User: The target is a C-type lectin domain-containing protein from Cypriniformes, with this sequence: KLCCDWSHHHTHLSLFFLLVRQKETWEGALEYCRSHYNDLASLSTADKMNSALLEITQAEYVWTGLRFLAGDWFWVSGDDLDYTAWYQNEQPQCPDRDLRCGALDMQTKLWTHRNCEEKLSFVCQ

The starting design is a 67-residue minibinder: MSSEEKAREFLRALKKAFLSGEDLLAAAPPIEKRLKKIEEDEEISEETKEEARELRELIEIERKANQ

The predicted pose of the binder on its target:
């Protein structure tokens, strides 16, 4: 109710997503984020999703930390994958071998799986 | 599916990924986290918990070999 709460203001400032316009493969983006920041972005809650969307401008797709390995999808940061925002509300169950990396589609504002070798802008956290 | 059956299915997929050369190190944090949950779940058989522990140790060895 109180919109002037200092703790609420600090929470907004502590959500740190950085758009990197340099286009990289998913593995290149992961290496970049882990070398310069913390990790590829985990959009693991609605709040994180909204914060990331505010930072992303002039991009069609951006890589996120979403990766299919060992038969399942993971956030590579280790965040739980309880919240989902897949395009058409359909988590890919058996993605083709080369389509096992997750990106945020800026037209739909939803997740899609794409070719991991594709060079895209990306979001670090 | 039961917790035991879900755990066995995950371990089978993880073993298959190891043998096929998938880059599991990229997702080592969440994979290790899930393996620890299996090891700590009282509804999981001791045999399955031992398999989870062995795989977690293999991932740790691989991670250290790449440092």
């Amino acid at each position: 109710k109180l919109c002037c709460d200092w703790s609420h203001h600090h929470t907004h400032l502590s959500l740190f997503f950085l758009l990197v316009r340099q286009k990289e493969t998913w593995e290149g983006a992961l290496e970049y984020c882990r070398s310069h920041y913390n990790d590829l972005a985990s959009l693991s809650t609605a709040d994180k999703m909204n914060s990331a969307l505010l930072e992303i401008t002039q991009a069609e797709y951006v890589w996120t930390g979403l990766r299919f390995l060992a038969g399942d999808w993971f956030w590579v940061s280790g965040d739980d994958l309880d919240y989902t925002a897949w395009y058409q509300n359909e988590q890919p169950q058996c993605p083709d071998r080369d389509l096992r990396c997750g990106a945020l589609d800026m037209q739909t504002k939803l997740w899609t799986h794409r070719n991991c070798e594709e060079k895209l802008s990306f979001v670090c956290q | 599916m039961s917790s035991e059956e879900k755990a066995r299915e995950f371990l089978r997929a993880l073993k298959k990924a190891f043998l096929s050369g998938e880059d599991l190190l990229a997702a080592a944090p969440p994979i290790e986290k899930r393996l620890k949950k299996i090891e700590e779940d009282e509804e999981i058989s001791e045999e399955t918990k031992e398999e989870a522990r062995e795989l977690r140790e293999l991932i740790e060895i691989e991670r250290k070999a790449n440092q």

Where does it sit?

Advisor: Its first two helices and their connecting loop cover the target's Leu69, Ala70, Phe74 and Val76. Around this nonpolar patch lie charged target residues, including Glu27, Arg34, Asp72 and Asp80. All structures and outcomes here are predictions, with no binding measurements behind them.

User: How does a candidate with Ala26→Gly and Pro30→Tyr fare? In the binder's second helix, Ala26 touches the target's Trp26 and makes a backbone hydrogen bond to its Arg34, while Pro30 rests on the target's Phe74, Val76 and Gly78.

Advisor: It comes out far behind the start in the prediction. The binder has no reliable placement, so new contacts cannot be read. Glycine may loosen the helix, or tyrosine may be too bulky.

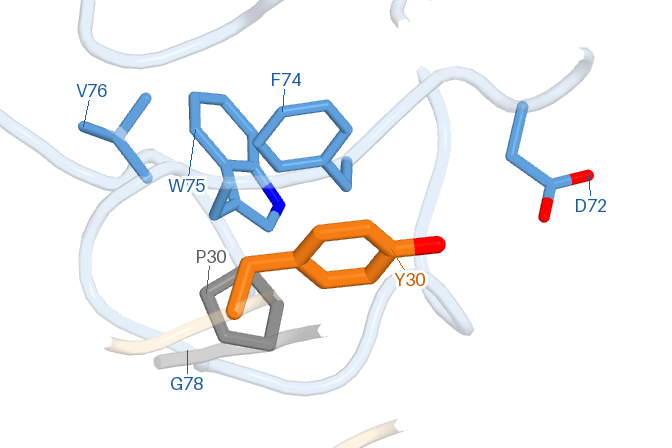
Pro30→Tyr near the target's Phe74, Val76 and Gly78, with the old side chain gray, the new one orange and target residues blue. Each close-up shows one of several predicted models, with close polar atoms joined by dashes; the description keeps to bonds found in a majority of the models.

User: What about Ala27→Met? This alanine, also in the second helix, only grazes the target's Leu69 and Val76.

Advisor: Computed binding goes up, and this becomes the working design. Met27 reaches the target's Arg67, Leu69, Phe74 and Val76, although a few contacts elsewhere are traded. Its long, flexible, nonpolar side chain probably fills space that alanine leaves empty.

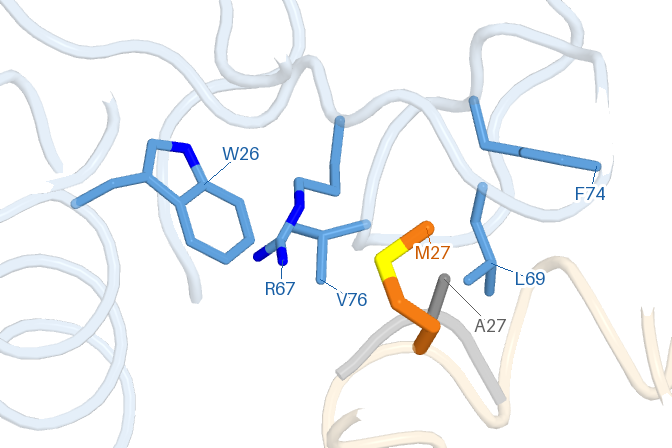
Ala27→Met with the target's Arg67, Leu69, Phe74 and Val76.

User: And Phe10→Gly with Ala17→Tyr, in the first helix? Phe10 lies against the target's Ala70 and Phe74, and Ala17 brushes its Leu69.

Advisor: The pair is predicted to be very damaging. Tyr17 meets the target's Leu69 and Ala70, but Gly10 holds nothing. Losing an aromatic ring and putting glycine in a helix could both cost, though tyrosine may share the blame.

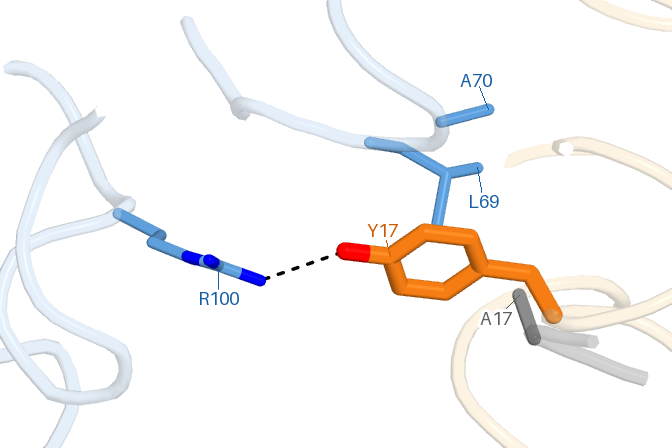
Ala17→Tyr beside the target's Leu69 and Ala70.

User: What happens with Pro29→Ala and Pro30→Leu? Pro29 skims the target's Arg34 and residues 76 to 78, and Pro30 covers its Phe74, Val76 and Gly78.

Advisor: Computed binding falls steeply, and the model finds no dependable arrangement for the complex. The adjacent prolines may shape the second helix in a way the site needs.

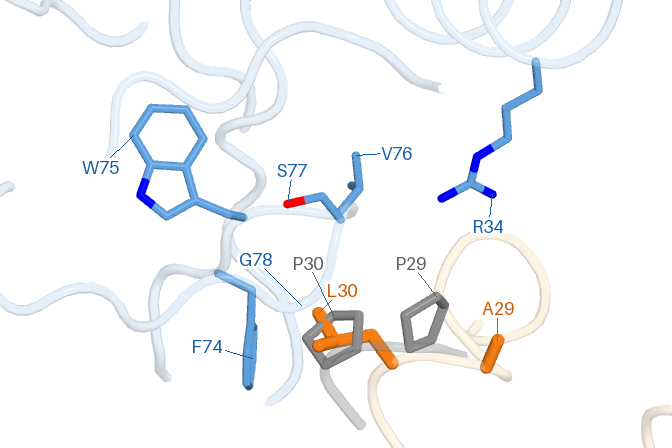
Pro29→Ala and Pro30→Leu near the target's Arg34, Phe74, Val76 and Gly78.

User: How about Ile31→Ala? The isoleucine leans on the target's Leu69.

Advisor: That alone is predicted to be very harmful. Ala31 makes no lasting contact with the target. Trimming a branched hydrocarbon to a methyl group likely leaves a gap by the nonpolar patch, and may weaken the binder's own core.

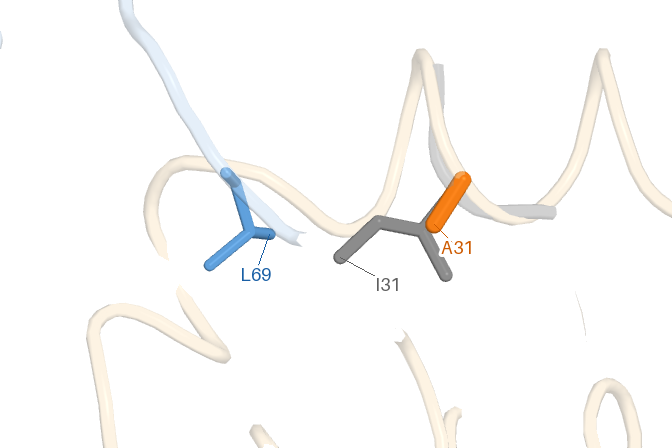
Ile31→Ala with the target's Leu69.

User: What does Arg34→Lys do? The binder's Arg34 forms a salt bridge with the target's Asp72 and lies against its Phe74.

Advisor: It is predicted to be harmless, with no real gain, so the working design keeps arginine. Lysine preserves both contacts, suggesting that a positive charge on a long side chain is enough here.

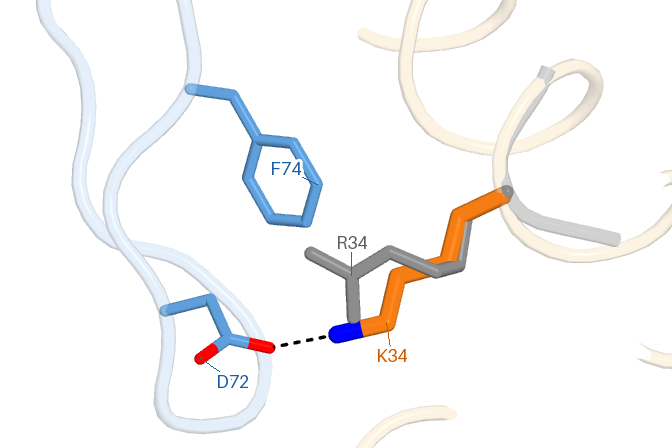
Arg34→Lys with the target's Asp72 and Phe74.

User: And Leu25→Arg with Pro30→Ala? Leu25 hardly reaches the target's Arg34, while Pro30 sits on its Phe74, Val76 and Gly78.

Advisor: This candidate comes out behind in the prediction. Arg25 finds no steady partner, and Ala30 keeps only the target's Val76. The reduced packing is a plausible cause, but the arginine could contribute.

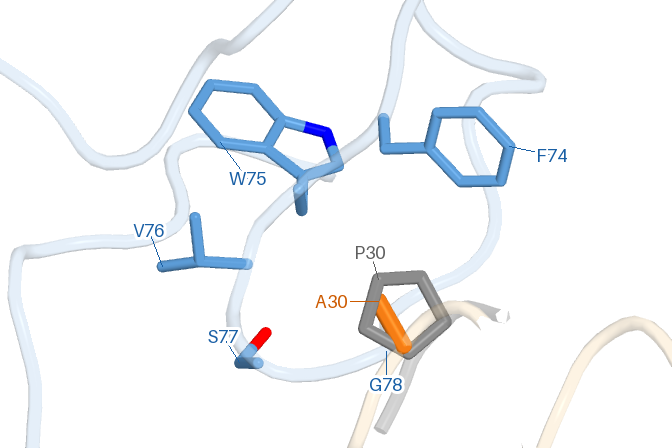
Pro30→Ala with the target's Phe74, Val76 and Gly78.

User: What about Pro30→Gly alone, at that same spot over the target's Phe74, Val76 and Gly78?

Advisor: Computed binding drops sharply. Gly30 merely grazes those residues, and despite a few new contacts elsewhere, the binder's Lys33 loses its salt bridge to the target's Asp80. Proline probably supplies both a snug surface and a rigid backbone that positions its neighbors.

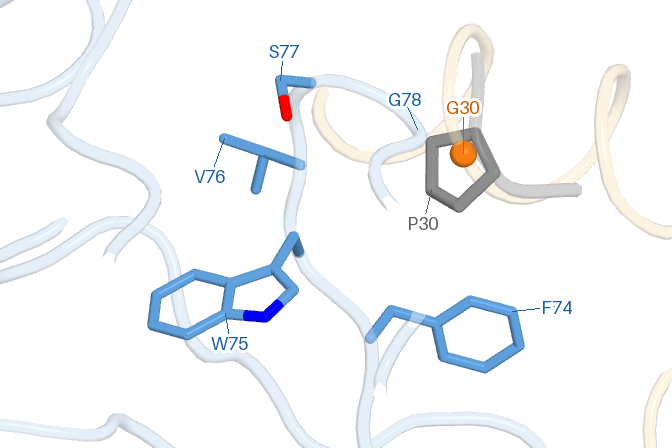
Pro30→Gly with the target's Phe74, Val76 and Gly78.

User: How does Leu25→Tyr with Pro30→Val fare? These again replace a faint contact with the target's Arg34 and the packing on its Phe74, Val76 and Gly78.

Advisor: The prediction puts it far behind. Tyr25 has no stable target contact. Val30 keeps the target's Phe74 and Val76 but misses Gly78, and the binder's Lys33 again loses its salt bridge. Being small and nonpolar may not substitute for proline's ring, though the tyrosine's share is unknown.

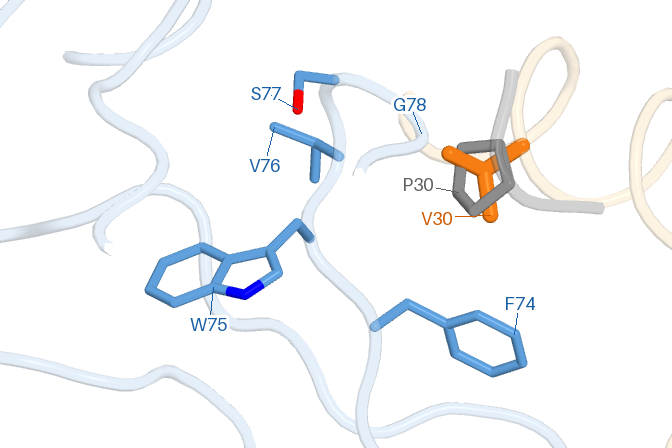
Pro30→Val with the target's Phe74, Val76 and Gly78.

User: And Ala26→Gln with Arg34→Tyr? Ala26 hydrogen-bonds through its backbone to the target's Arg34, and the binder's own Arg34 engages the target's Asp72 and Phe74.

Advisor: Together they are predicted to be harmful. Gln26 keeps the backbone bond, hydrogen-bonds to the target's Glu27 and touches its Leu30, but Tyr34 loses both of arginine's contacts. Since lysine is tolerated there, the missing charge is a reasonable suspect, though not an isolated one.

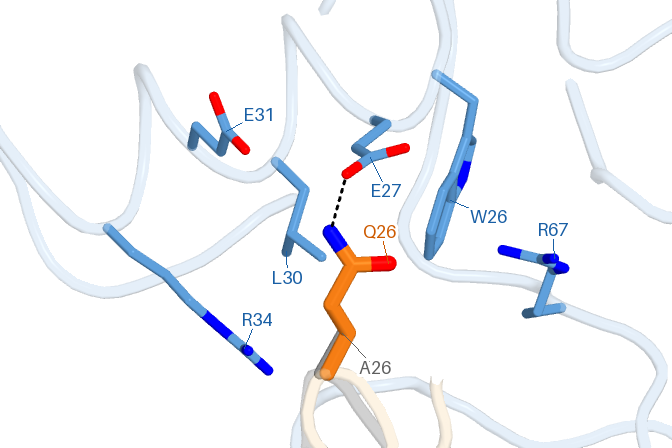
Ala26→Gln with the target's Glu27, Leu30 and Arg34.

User: What about Leu14→Met and Pro29→Lys? Leu14 just reaches the target's Ala70, and Pro29 lightly touches its Arg34 and residues 76 to 78.

Advisor: Computed binding goes down. Met14 settles on the target's Leu69 and Ala70. Lys29 pairs with the target's Asp39 and touches Ser77, but also approaches its positive Arg34. That repulsion, or the loss of proline's rigidity, might outweigh the additions.

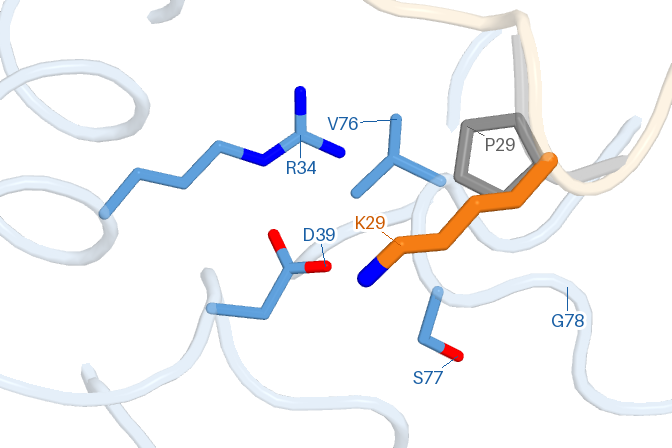
Pro29→Lys with the target's Arg34, Asp39 and Ser77.

User: What follows from Met27→Val with Arg34→Lys? Met27 spans the target's Arg67, Leu69, Phe74 and Val76, and the binder's Arg34 contacts the target's Asp72 and Phe74.

Advisor: A large loss is predicted. Val27 reaches only the target's Arg67 and Leu69, while Lys34 keeps its salt bridge but leaves Phe74. Lysine alone is tolerated, which points to valine, probably too short to bridge the patch and less suited to a helix.

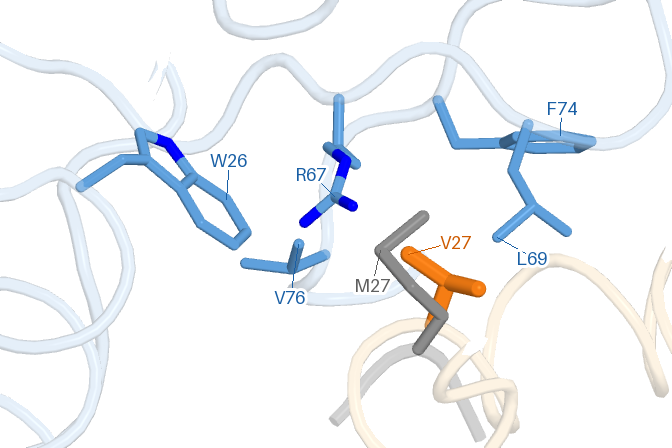
Met27→Val with the target's Arg67, Leu69, Phe74 and Val76.

User: And Phe10→Tyr with Ile31→Gln? Phe10 touches the target's Ala70 and Phe74, and Ile31 its Leu69.

Advisor: The combination is predicted to be highly damaging. Tyr10 retains only the target's Ala70, while Gln31 touches its Leu69 and Phe74. Both mutations bring polar groups to a greasy surface, where shedding their water may be costly.

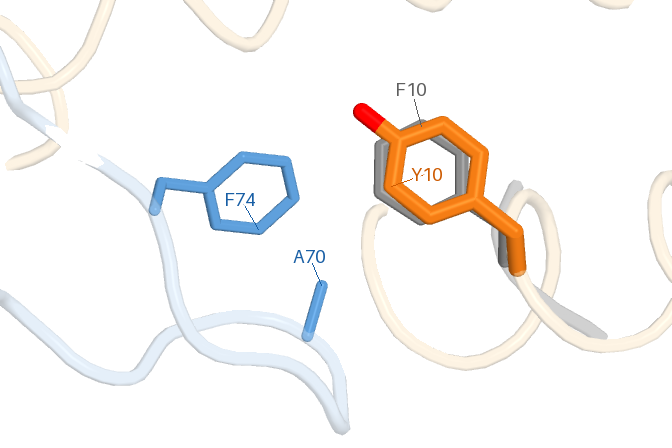
Phe10→Tyr with the target's Ala70 and Phe74.

User: What does Ala26→Trp do? The alanine's contact is its backbone hydrogen bond to the target's Arg34.

Advisor: It comes out behind in the prediction. The tryptophan keeps that bond and adds packing against the target's Trp26, Leu30 and Arg67, so the contacts do not explain the result.

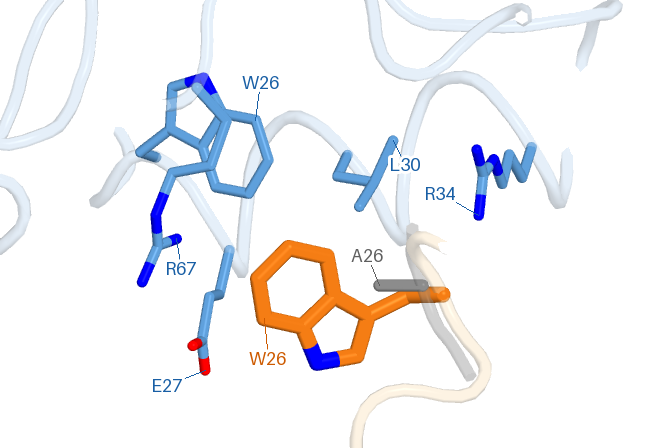
Ala26→Trp with the target's Trp26, Leu30, Arg34 and Arg67.

User: How about Glu4→Asp with Leu24→Val? Glu4, in the first helix, has no regular contact with the target, and Leu24, in the second, rests on the target's Leu69.

Advisor: They are predicted to be advantageous, and both join the working design. Asp4 still has no target partner, and Val24 only brushes the target's Leu69. However, the binder's Glu22 now packs on that leucine, and its Ile31 gains the target's Phe74. The smaller valine may let its neighbors settle, but neither mutation can be credited alone.

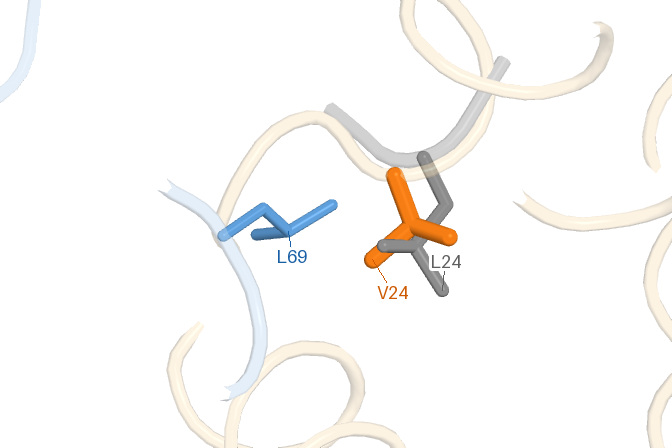
Leu24→Val with the target's Leu69.

User: And Ser20→Glu with Asp23→Asn? Ser20, in the first helix, makes no persistent target contact, while Asp23, in the loop, sits near the target's similarly negative Glu27.

Advisor: Computed binding goes up, and the working design takes both. Glu20 forms a salt bridge with the target's Arg97, and neutral Asn23 lies against its Glu27. Adding an attraction and removing a repulsion could each help.

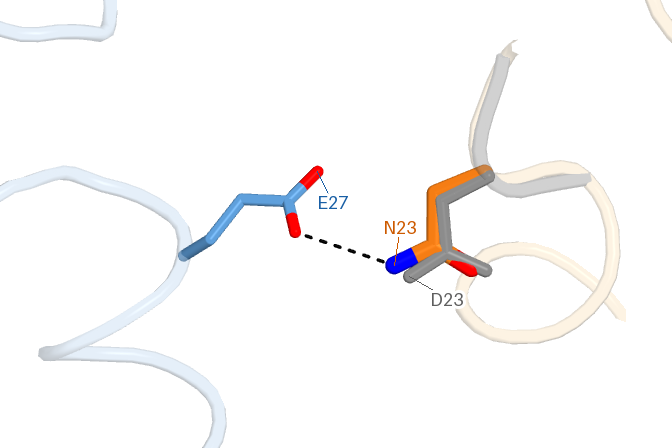
Asp23→Asn with the target's Glu27.

User: Which design is best overall?

Advisor: The one carrying Glu4→Asp, Ser20→Glu, Asp23→Asn, Leu24→Val and Ala27→Met. It comes out far ahead of the start in the prediction, with a confidently modelled interface. Its sequence is: MSSDEKAREFLRALKKAFLEGENVLAMAPPIEKRLKKIEEDEEISEETKEEARELRELIEIERKANQ

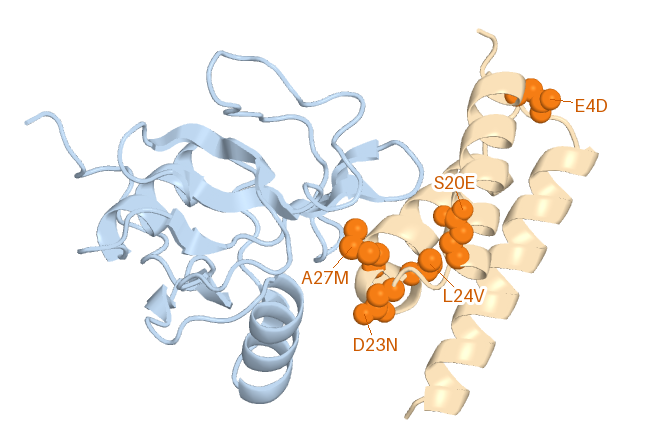
The final complex, with the target pale blue, the binder pale orange and side chains that differ from the start as orange spheres.

User: What does this target want from a binder?

Advisor: The predictions favor close nonpolar packing over the target's Leu69, Ala70, Phe74 and Val76. On the binder, that means a long, flexible methionine at 27, proline at 30 and a sizable hydrophobic side chain at 31. Phe10 also seems worth keeping, though it changes only alongside other mutations.

At the rim, they favor matching charges: arginine or lysine at binder position 34 for the target's Asp72, and Lys33 for its Asp80. Glu20 facing the target's Arg97 and neutral Asn23 beside its Glu27 are supported as a pair, as are the binder's Asp4 and Val24.

The predictions argue against replacing the binder's Pro30, shrinking its residues 27 or 31, or putting a bulky ring at 26, and less directly against disturbing Pro29 or adding polar groups over the central patch. Extra contacts alone do not ensure better computed binding.